User: The target is Esterase/MT1895, from Pseudomonadota.

Target sequence: MPEPPAPPANEISAFAGFLGLKILLLGPERVEAELPVRPELLNRNGVLHGGAIMALADVLGGAGTFASLAPGQGTTTVESKTNFFRPLPPDEPARAVSVPLHKGRRTMVWQTSVLRADGKLAAMITQTQMILDPAAPG

Starting minibinder: DIFVVALVYRYLGAGYSADETLEVLRRRAAAYPDEPGSPRRVYERYARKLAAYRDAHGDSTDEAIMNAYFLN

Expert: Every structure and outcome here is a computed prediction, with no assay behind it.

User: Binder I2 rests against target I23, L26 and A63. Could I2F boost binding?

Expert: No, it is predicted to reduce binding, so the starting design stays the reference. The ring reaches target I12, A16 and V59 but leaves L26, while binder F3 loses target G62 and A63. Binder Y9 gains contacts, yet the extra bulk may unseat the start of the first helix.

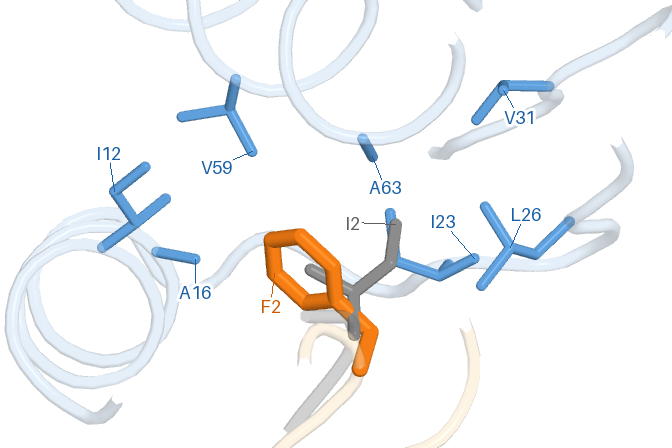
I2F near target I12, I23, L26 and V59, with the old side chain gray, the new one orange and target residues blue. The close-ups each come from a single predicted structure, whose polar contacts are dashed; some don't hold up in repeat predictions, and the text doesn't count them.

User: Binder G13, in the first helix, has no steady target contact. After G13R, is binding tighter or weaker?

Expert: Tighter, in the prediction, and this becomes the reference. R13 lies against target P28, while binder L7 gains target F66 and binder R10 gains A70. Arginine probably supplies both reach and better helix stability than glycine.

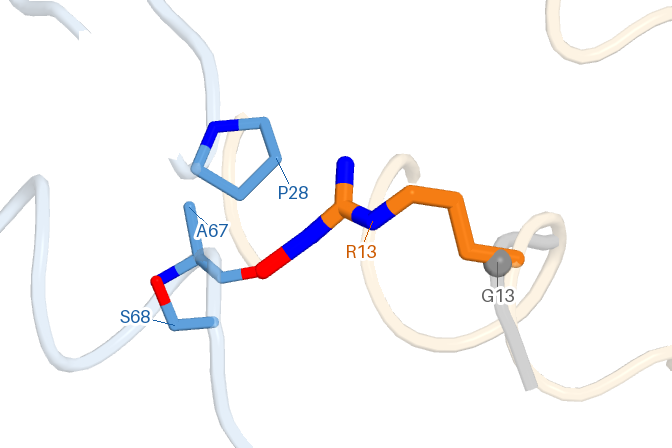
G13R near target P28, A67 and S68.

User: In the binder's loops, Y16 touches target P71, and L71 touches I23 and L25. Would Y16L+L71F mature affinity?

Expert: No, predicted affinity erodes sharply. L16 loses the proline, and F71 trades target L25 for L26. Losing an aromatic partner for proline or reshaping the strand contact could each be responsible.

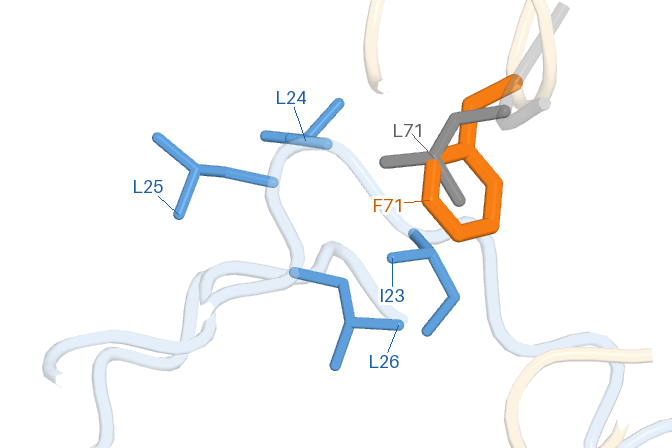
L71F near target I23, L25 and L26.

User: Binder I2 meets target I23, L26 and A63, A6 meets F66 and A67, and R10 hydrogen-bonds to the backbone at F66, L69, A70 and Q73. Could I2Q+A6S+R10Y strengthen binding?

Expert: No, predicted binding falls steeply, and the binder cannot be placed reliably. Making greasy contacts polar and removing arginine's hydrogen-bonding head are both plausible causes.

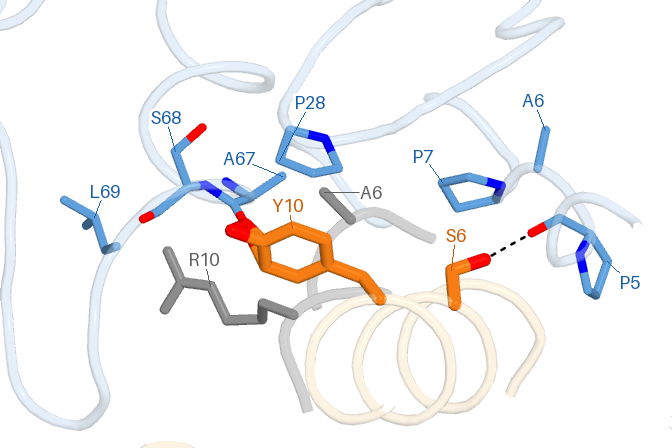
R10Y and A6S near target P28, A67, S68 and L69.

User: Binder L7 contacts target E11 and F66, and R13 contacts P28. What does L7Y+R13V do to binding?

Expert: It is predicted to weaken greatly, leaving the docking uncertain. Tyrosine may crowd the interface, and valine may fall short of P28, but this step cannot separate them.

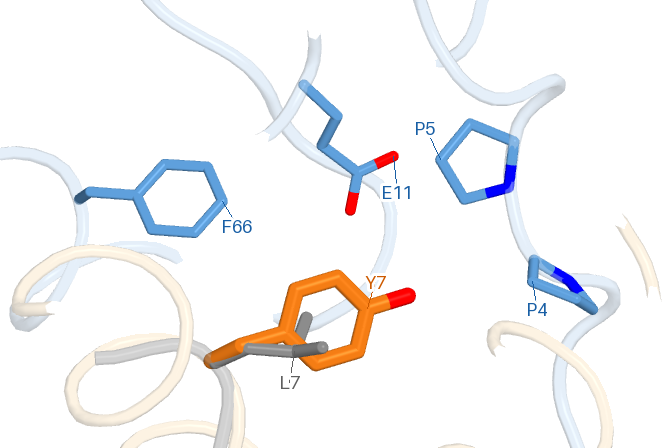
L7Y near target E11 and F66.

User: Binder G15, in a loop, has no steady partner, P39 touches target I12, and L71 touches I23 and L25. Would G15F+P39W+L71W raise affinity?

Expert: No, predicted affinity drops heavily, with no dependable binding arrangement. The large rings may not fit, or the loop may need glycine's flexibility.

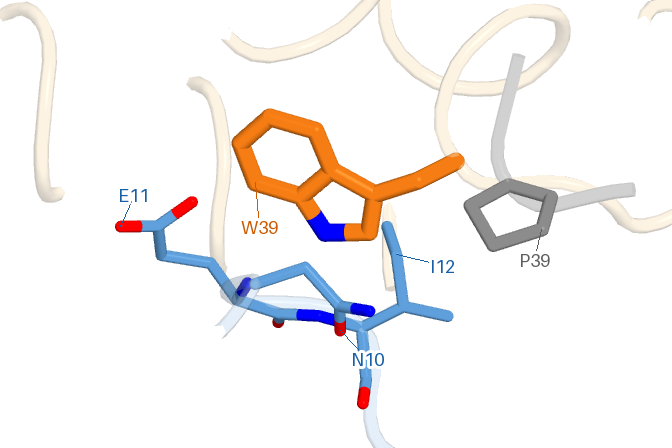
P39W, laid onto the earlier design's pose, near target N10, E11 and I12.

User: Binder E63, in the fourth helix, only grazes target L26, G27 and P28. Could E63K boost binding?

Expert: No, it is predicted to reduce binding severely. K63 makes no lasting target contact. So faint a loss hardly explains the result, though reversing the charge might disturb the binder itself.

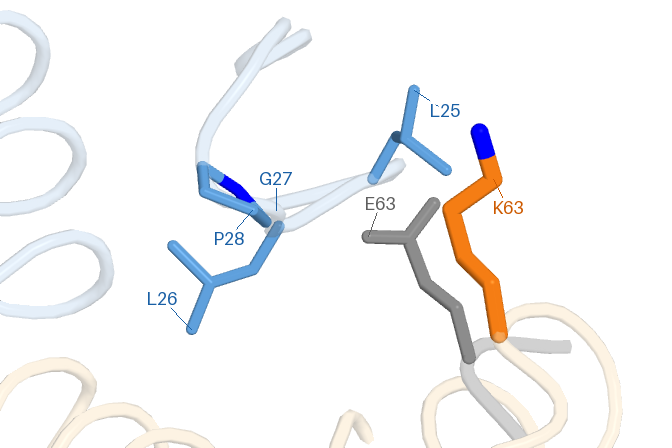
E63K near target L26, G27 and P28.

User: Binder L7 touches target E11 and F66, while A64, in the fourth helix, has no steady partner. After L7M+A64R, is binding tighter or weaker?

Expert: Tighter, the prediction suggests, and both mutations join the reference. M7 keeps E11 but leaves F66, R64 stays off the target, and binder R10 loses some contacts. The contacts do not explain the gain, and neither mutation can be credited alone.

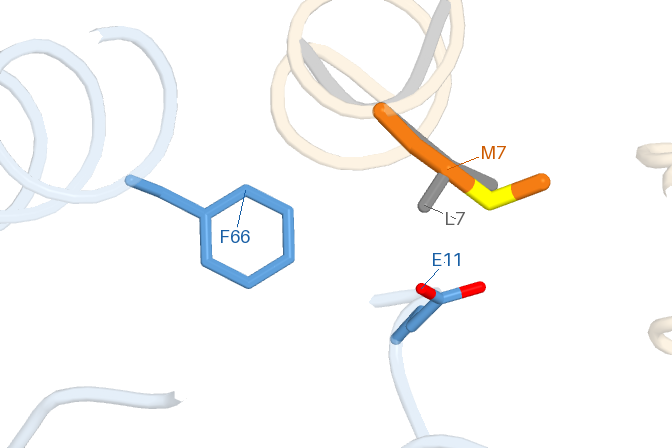
L7M near target E11 and F66.

User: Binder A51, in the third helix, sits away from the target. Would A51E mature affinity?

Expert: No, predicted affinity stays about flat, and the reference stands. E51 is also out of contact, which probably lets the position tolerate a charge.

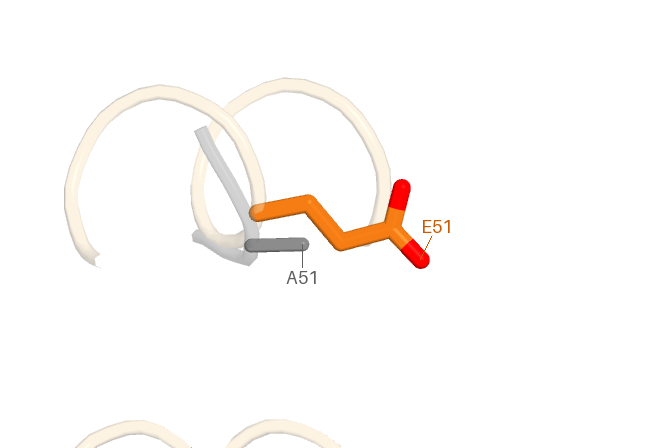
A51E, with no target residue close enough to draw.

User: Binder V5 rests on target L26, and E63 brushes L26 through P28. Could V5I+E63D strengthen binding?

Expert: No, it is expected to reduce binding. I5 keeps L26, D63 loses its light contact, and binder A31 picks up target P7. Since lysine also fared badly at 63, glutamate's length and charge may both matter, though I5 could be responsible here.

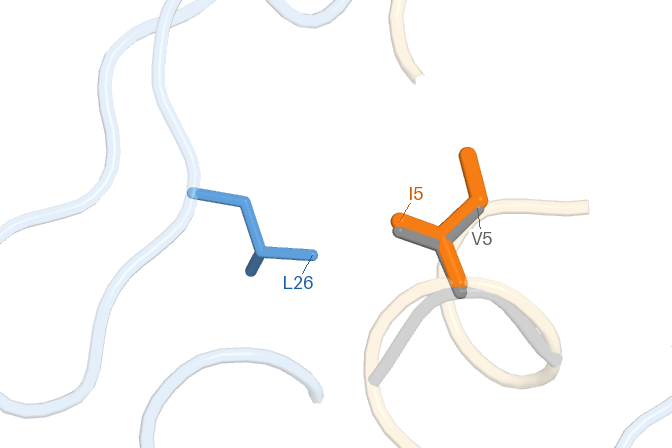
V5I beside target L26.

User: Binder R13 touches target P28, while E20 and R27, in the second helix, have no steady partners in this reference. How does binding respond to R13V+E20Y+R27K?

Expert: It is predicted to weaken. None of the new side chains holds a target contact. Losing P28 is a plausible cause that fits the earlier step containing R13V, though that mutation is not isolated in either.

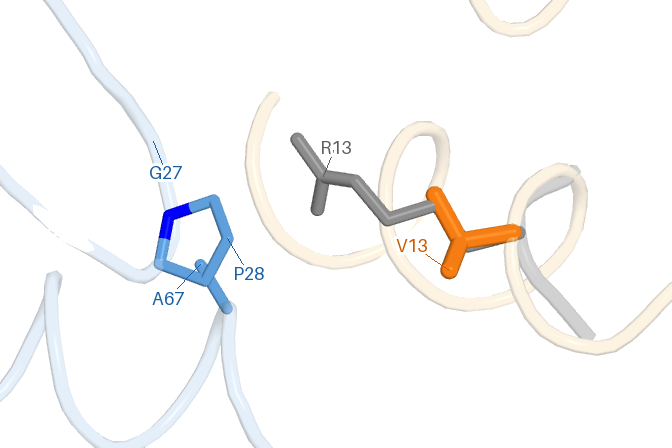
R13V near target G27, P28 and A67.

User: Binder Y16 now just skims target P71. R28 forms a salt bridge with target E11, and Y43 hydrogen-bonds to E11 and touches I12. Would Y16L+R28M+Y43L improve affinity?

Expert: No, predicted affinity erodes sharply. L16 brushes target P4, M28 meets P7, and L43 keeps I12, but the polar bonds to E11 vanish. Leaving that carboxylate without these partners is probably costly, although Y16L also featured in an earlier large loss.

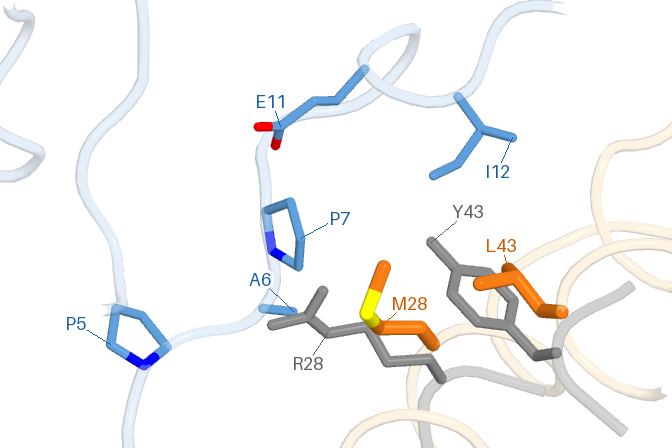
R28M and Y43L near target P7, E11 and I12.

User: Binder D1 lightly touches target I12 and S13. Could D1S boost binding?

Expert: No, modelled binding stays about level, so D1 remains. S1 still grazes I12, and binder I2 loses target A63. This terminal side chain seems to contribute little.

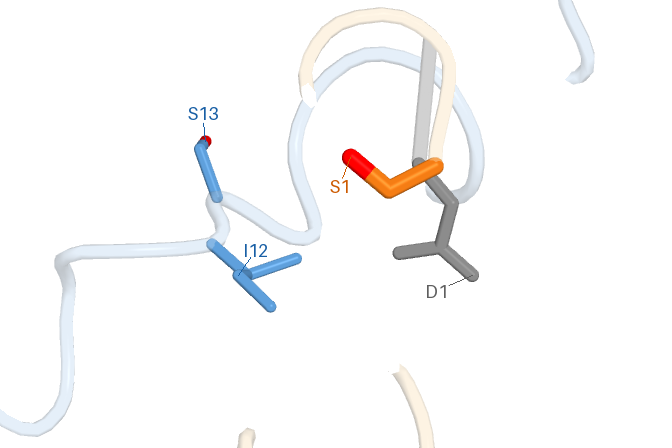
D1S near target I12 and S13.

User: Binder A14 ends the first helix against target P71. After A14L, is binding tighter or weaker?

Expert: Much weaker, by prediction, and the binder's placement becomes unreliable. This mutation acts alone, suggesting that alanine fits a gap beside the target loop too tight for leucine.

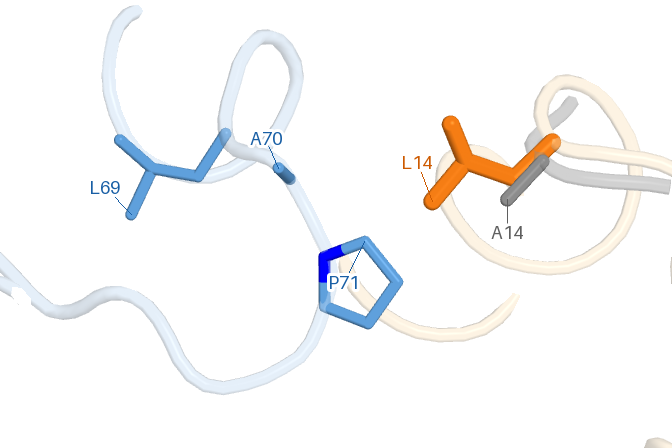
A14L near target L69, A70 and P71.

User: Binder R10 hydrogen-bonds to the target backbone at F66 and Q73 and touches A70. V24 has no steady partner, and P39 meets target I12. Would R10V+V24A+P39I mature affinity?

Expert: No, predicted affinity falls steeply, and no trustworthy complex emerges. Valine cannot replace arginine's side-chain hydrogen bonds, a likely cost, but the other mutations could disturb the fold or the I12 contact.

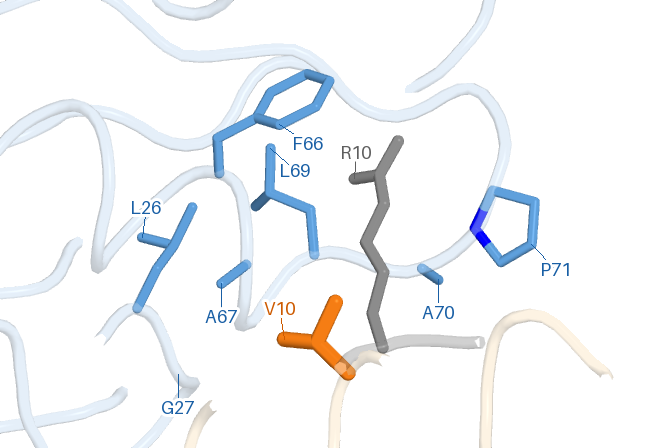
R10V near target F66, L69 and A70.

User: Binder I65, M66 and Y69, in the fourth helix, make no steady target contacts. Could I65E+M66F+Y69A boost binding?

Expert: Yes, it is predicted to boost binding, and this becomes the reference. The new residues also stay off the target. Binder N67 gains target L25, while binder Y9 loses L26. The helix may settle differently against the target strand, but the contacts offer no clear explanation or single cause.

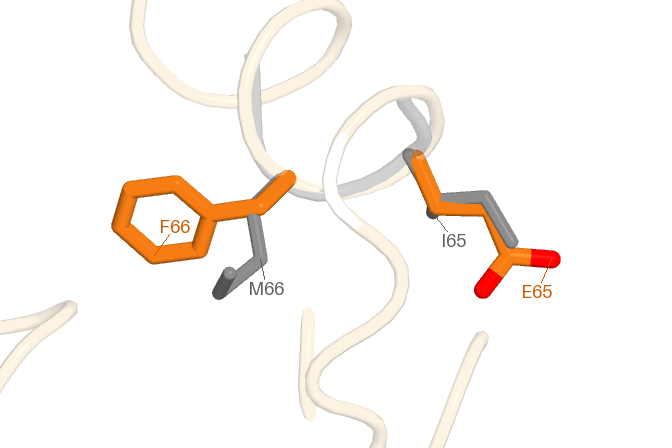
I65E and M66F, with no target residue close enough to draw.

User: Which design is best overall, and what does this target want?

Expert: The best carries G13R, L7M+A64R and I65E+M66F+Y69A. It is predicted to bind far better than the start, with a confidently modelled interface.

Final sequence: DIFVVAMVYRYLRAGYSADETLEVLRRRAAAYPDEPGSPRRVYERYARKLAAYRDAHGDSTDEREFNAAFLN

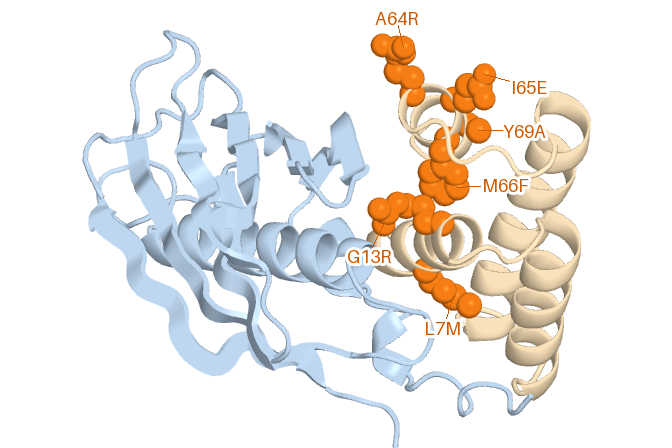
The final complex, with the target pale blue, the binder pale orange and side chains that differ from the start as orange spheres.

The predictions favor a closely fitted, largely hydrophobic first helix. Binder I2 and V5 cover target L26, F3 and A6 meet the target helix from G62 to A67, and M7 lies against target E11. Binder position 13 suits a long side chain reaching target P28, while 14 needs a small one beside P71.

Around that core, binder P39, V42 and Y43 cover target I12, and binder L71 covers I23 and L25. The favored designs keep their polar anchors: binder R10 to the target backbone at F66 and Q73, R28 and Y43 to target E11, and N67 to the backbone of L26. Evidence for these comes from contacts or combined mutations, so individual contributions remain uncertain.

The predictions argue most directly against enlarging binder I2 or A14 and reversing the charge of E63. More tentatively, they discourage stripping the polar anchors, replacing Y16 with leucine, or putting large rings at binder positions 7, 39 and 71.